Designing a minibinder against 5-formyltetrahydrofolate cyclo-ligase

A phenylalanine sits on a strand at the surface of 5-formyltetrahydrofolate cyclo-ligase from an Actinomycetota bacterium, with a leucine two residues along and a helix nearby. This patch is the site for a 69-residue minibinder. Nothing here is measured in a lab: every structure and every effect on binding is a computed prediction.

The target sequence, possibly just one domain of the enzyme: MTPNKSVLRETAKIRRTKRTSSPPTPELIEYLKIKYPNQSKIGCYLNKMGEVSTKELISELASSYQLYGPTVQGQTLIWRKIDNSFQLGPFQIPEPTSEITIEASSLQCFILPALAVDLNGTRLGFGAGYFDRNLMNVQAEKIVLVHEEDVLTYIPQEPHDVSIDLIATESRLIKTNNQTVHN

The starting binder: GLTVRPTREAPAGDPVTMTLEFEDEADGVTIPASFRFPPDGDSTFADKLSVVQEAAVEVEALAEALRRQ

The binder's third strand and the loop after it run along the target's strand, with Ala33, Phe35 and Phe37 making backbone hydrogen bonds to target Leu88, Phe86 and Asn84, respectively. The binder's helix lies across that same phenylalanine and reaches the target's helix at Lys55, Ile58 and Ser59. Each variant is built on the baseline, the best design so far, and compared with it. All mutations are in the binder.

The Phe45Tyr + Ala46Met + Ala56Arg variant is predicted to engage the target far less strongly than the baseline. In the baseline, these helix residues touch different spots: Phe45 lies against target Ile58, Ser59 and Ile82, Ala46 against Lys55, and Ala56 against Leu88. The variant has no reliable modelled placement. All the replacements are larger, so crowding is plausible, but no single one can be blamed.

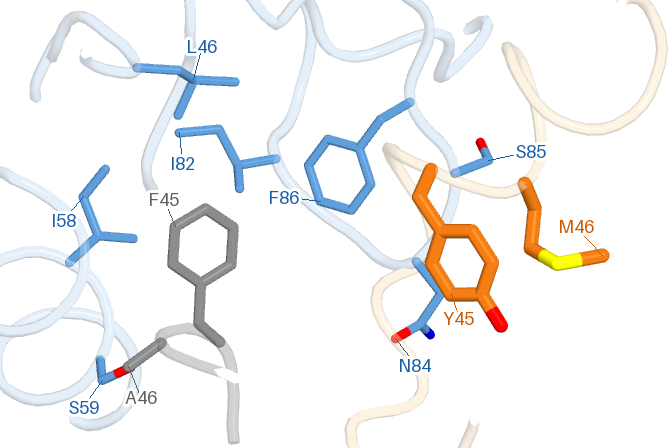
Phe45Tyr and Ala46Met laid onto the baseline's pose near target Ile58, Ser59 and Ile82, with old side chains in gray, new ones in orange and target residues in blue. Throughout, dashed lines are the polar contacts of just the one model drawn; the text counts only contacts that most of the models share.

For Ala56Met alone, the predicted binding is much worse. Alanine's methyl group rests on target Leu88, and with methionine the complex no longer takes a dependable shape. Methionine is hydrophobic too, so size is the likelier problem, which would also fit the arginine tried here.

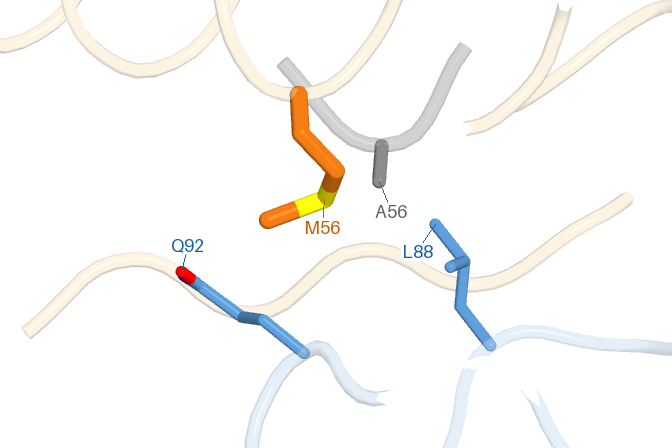
Ala56Met beside target Leu88 and Gln92.

Under Lys48Ala, computed affinity goes down sharply. The lysine reaches from the binder's helix to hydrogen-bond with target Asn84, which a methyl group cannot do. Where the variant would sit is uncertain, but the loss suggests that this polar link helps hold the helix against the target.

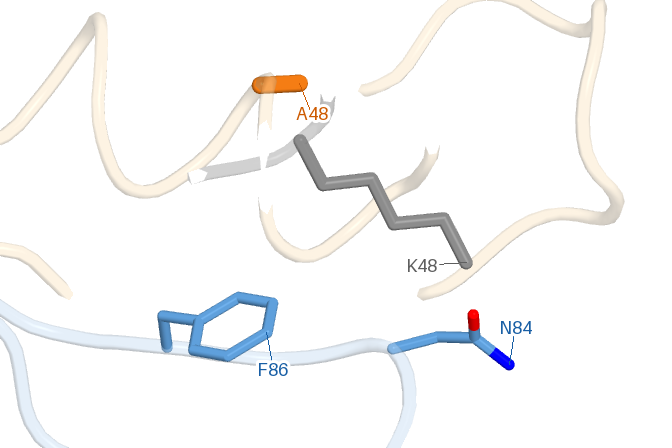
Lys48Ala laid onto the baseline's pose near target Asn84 and Phe86.

As a result of Ala46Tyr + Ser50Asn + Val52Leu, modelled affinity decreases steeply. Ala46 touches target Lys55, Ser50 hydrogen-bonds to it, and Val52 nestles against Phe86 and Pro94. No convincing complex emerges with the larger side chains. This face of the helix may have little spare room, though the effects cannot be separated.

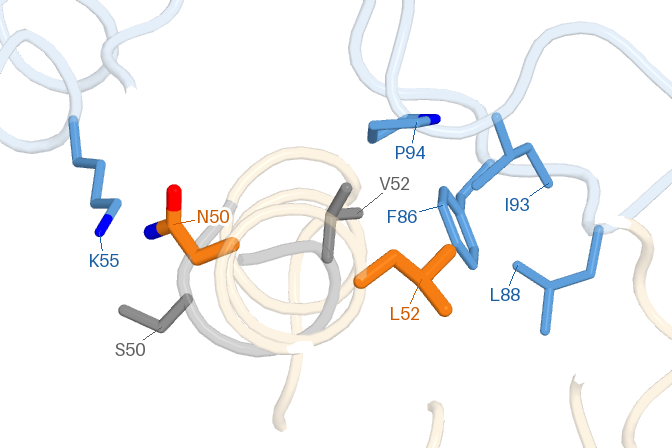
Val52Leu and Ser50Asn, with target Lys55, Phe86 and Pro94.

Phe45Asp is expected to improve binding. Aspartate keeps contact with target Ile58 and Ser59, while the Ile82 contact and the backbone hydrogen bond to Ser59 disappear, so the contacts do not explain the gain. One possibility lies within the binder, since aspartate is often favorable at the start of a helix. This variant becomes the baseline.

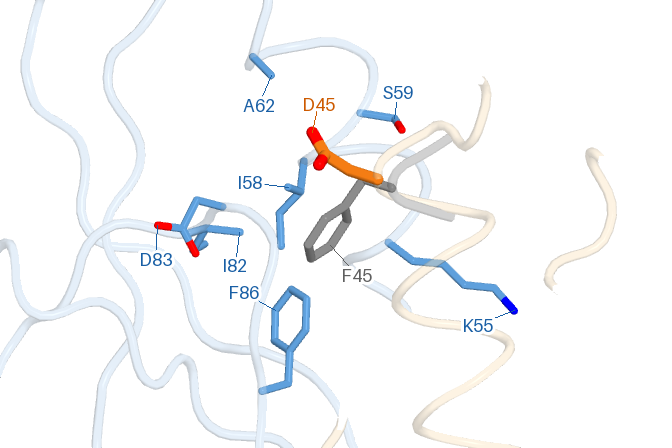
Phe45Asp near target Ile58, Ser59 and Ile82.

The Ala12Ser variant is predicted to bind far more strongly than the baseline. Position 12 is in a binder loop, and neither residue makes steady contact with the target. Elsewhere, binder Val52 picks up a contact with target Leu88. A subtle shift in the fold could be responsible, but the size of the gain is unexplained. Ser12 is carried forward.

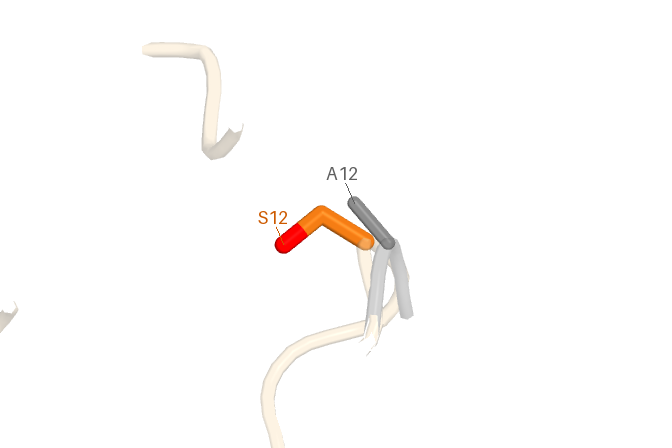
Ala12Ser, with no target residue close enough to draw.

With Arg5Glu + Pro32Gly + Arg36Glu, the computed binding verdict improves. Position 5, in a loop, and position 32, on the pairing strand, have no lasting target contact before or after. Arg36 only grazes target Asn84 and Ser85, whereas Glu36 settles against Ser85. Binder Phe35 also gains target Gln87, and Val59 takes over from Val52 in touching Leu88. The strands may be fitting together more closely, though the credit belongs to the set, and all three mutations join the baseline.

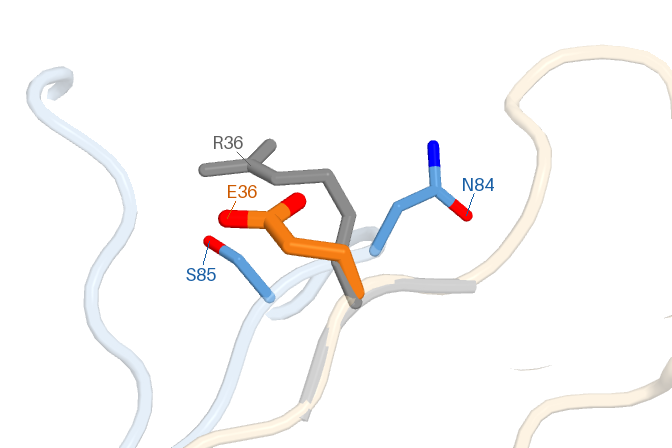
Arg36Glu beside target Asn84 and Ser85.

Under Ala33Tyr, predicted affinity falls a long way. Tyrosine keeps alanine's backbone hydrogen bond and its contact with target Leu88. However, binder Glu36 loses Ser85, while Val59 gains target Gln92. The bulky ring may nudge the binder out of its preferred seat.

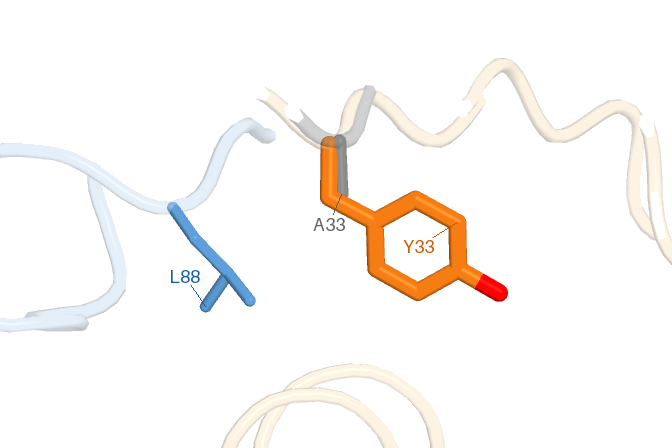
Ala33Tyr next to target Leu88.

After Glu60Ser, modelled affinity holds about level. Both side chains merely brush target Gln92 from the binder's helix, so neither length nor charge seems to matter much here. The baseline keeps Glu60.

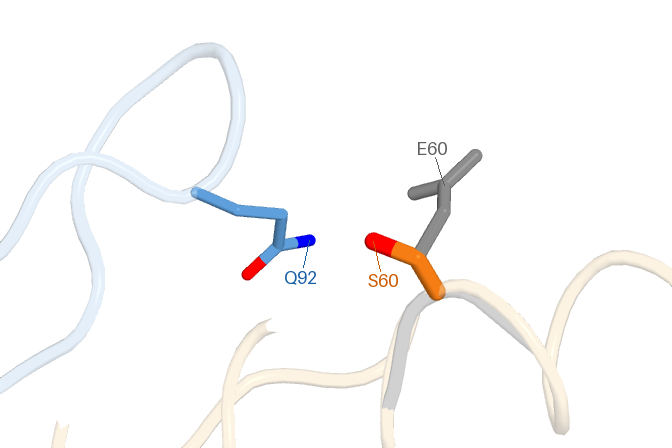
Glu60Ser near target Gln92.

Glu36Lys + Phe37Met + Glu60Thr is expected to weaken binding greatly. In the baseline, Glu36 rests on target Ser85, Phe37 covers Asn84 and Phe86 while bonding to the Asn84 backbone, and Glu60 is peripheral. The variant cannot be placed with confidence. Since serine is tolerated at 60, the charge reversal at 36 and the lost ring at 37 are the likelier causes, but neither is tested alone.

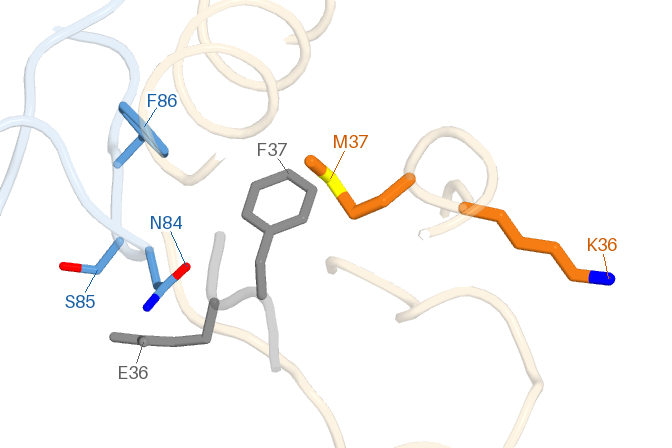
Phe37Met and Glu36Lys laid onto the baseline's pose along target Asn84, Ser85 and Phe86.

The Pro39Tyr variant is modelled as a much weaker binder than the baseline. This loop proline hardly touches target Asn84, and tyrosine finds no steady partner. Yet binder Phe35 loses Gln87, Glu36 loses Ser85, and Lys48 loses a hydrogen bond to the backbone of target Asp83. Proline's rigidity probably shapes the turn between strand and helix, positioning residues on both sides.

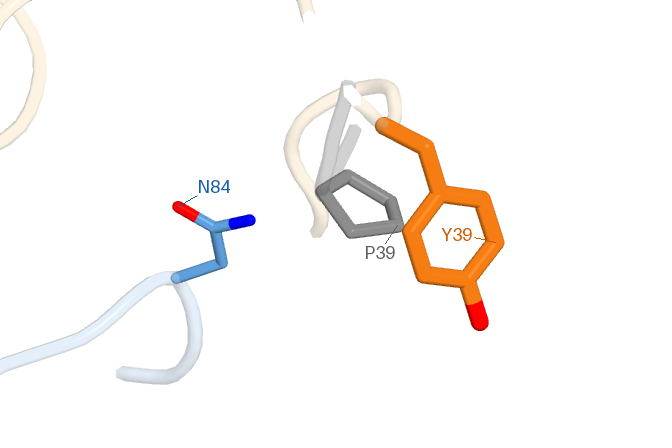
Pro39Tyr near target Asn84.

For Thr44Trp, the predicted verdict is far worse. Threonine, just before the binder's helix, only skims target Ser59. Tryptophan spreads over Ile58, Ser59, Ala62 and Ile82 and hydrogen-bonds to the Asp83 backbone. Meanwhile, binder Phe35 loses Gln87, Glu36 loses Ser85 and Asp45 loses Ile58. The ring seems to win its own contacts by displacing its neighbors, so burying a large side chain is no guarantee of a better design.

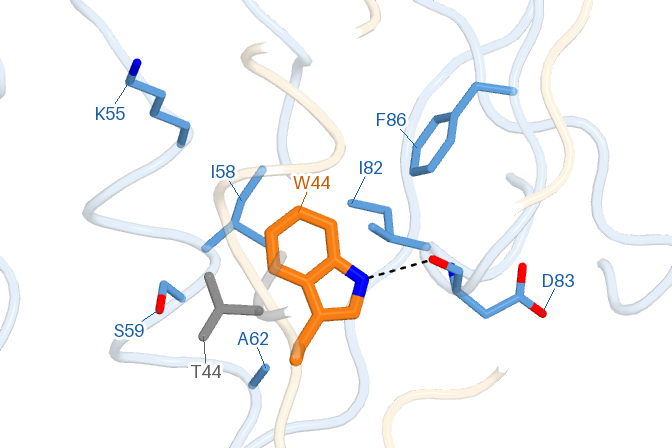
Thr44Trp among target Ile58, Ser59, Ala62, Ile82 and Asp83.

Under Val59Gly, computed affinity goes down. Valine leans from the binder's helix onto target Leu88, and glycine has no side chain to do so. Binder Val52 regains its Leu88 contact, apparently without making up the difference. Glycine may also loosen the helix.

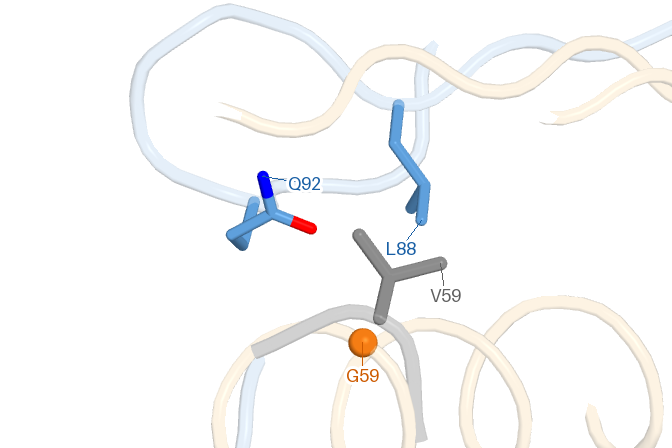
Val59Gly near target Leu88 and Gln92.

With Asp45Glu, predicted affinity stays about the same. The longer acid touches target Ile58 and Ser59 just as aspartate does, suggesting some room to spare. Asp45 remains in the baseline.

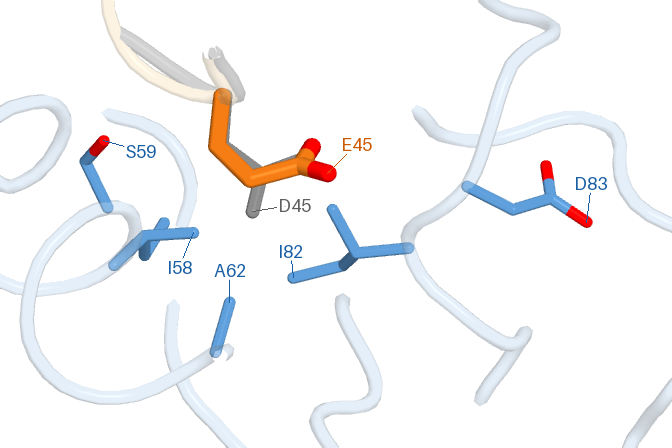
Asp45Glu beside target Ile58 and Ser59.

Ala33Leu is expected to weaken binding severely. The backbone hydrogen bond and contact with target Leu88 survive, but binder Val59 no longer reaches that leucine. Together with the tyrosine result, this suggests that position 33 needs to stay small for strand and helix to fit around Leu88.

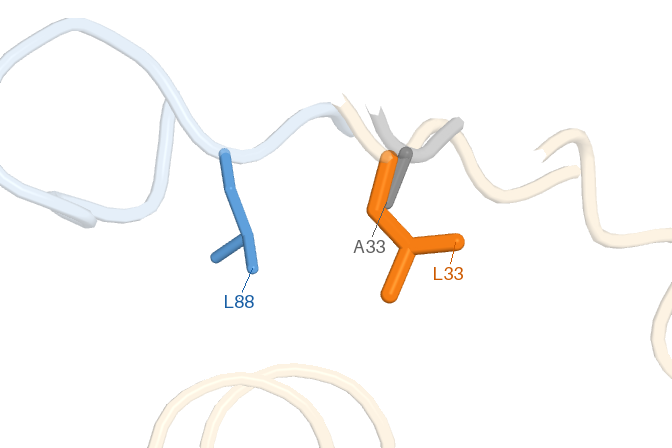
Ala33Leu next to target Leu88.

The Asp45Leu + Ala55Gly + Ala61Arg variant is predicted to engage the target about as strongly as the baseline. Leu45 adds target Ile82 and Asp83 to the Ile58 and Ser59 contacts. Along the helix, binder position 55 still only brushes Leu88 and position 61 stays clear of the target. Binder Phe35 loses Gln87, and Ala46 loses target Lys55. Gains and losses may cancel, but a charge at 45 does not appear essential. The baseline is unchanged.

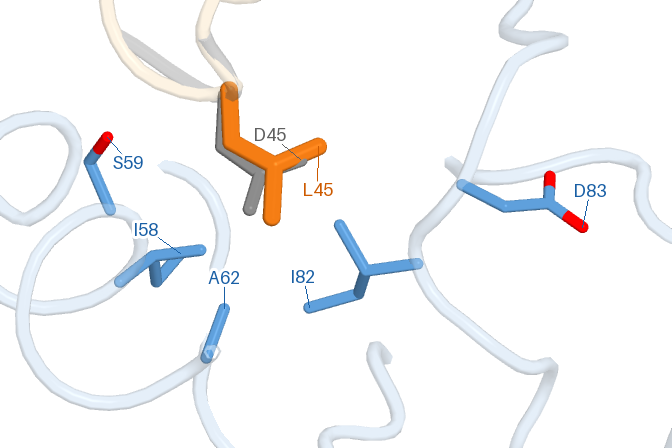
Asp45Leu near target Ile58, Ser59, Ile82 and Asp83.

The best design overall carries Arg5Glu + Ala12Ser + Pro32Gly + Arg36Glu + Phe45Asp. It is predicted to bind far better than the starting design, with a confidently modelled interface.

Its sequence: GLTVEPTREAPSGDPVTMTLEFEDEADGVTIGASFEFPPDGDSTDADKLSVVQEAAVEVEALAEALRRQ

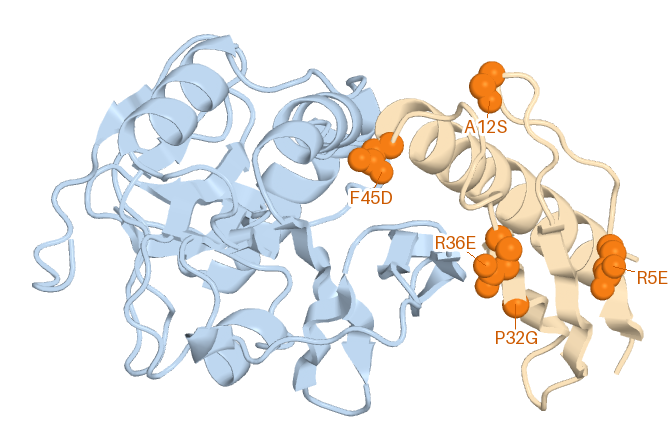
The whole final complex, with the target in pale blue, the binder in pale orange and side chains that differ from the start as orange spheres.

For this target, the predictions favor a binder that pairs with the stretch from Asn84 to Leu88 through the backbone at positions 33, 35 and 37. Binder Phe35, Phe37, Leu49 and Val52 give target Phe86 a hydrophobic cover, while target Leu88 is best met by small side chains at 33 and 56 and a valine at 59. The favored polar links run from binder Lys48 to Asp83 and Asn84, from Ser50 to Lys55, and from Gln53 to Asn47, though only Lys48 is tested alone.

At the edges, the predictions prefer aspartate or glutamate to phenylalanine at binder position 45, and accept glutamate or serine at 60. They also favor Ser12, for unclear reasons, and Glu36 together with Glu5 and Gly32. They argue against bulk at 33, 44 and 56, against stripping the side chains from Lys48 or Val59, and against trading the loop's Pro39 for a large aromatic residue.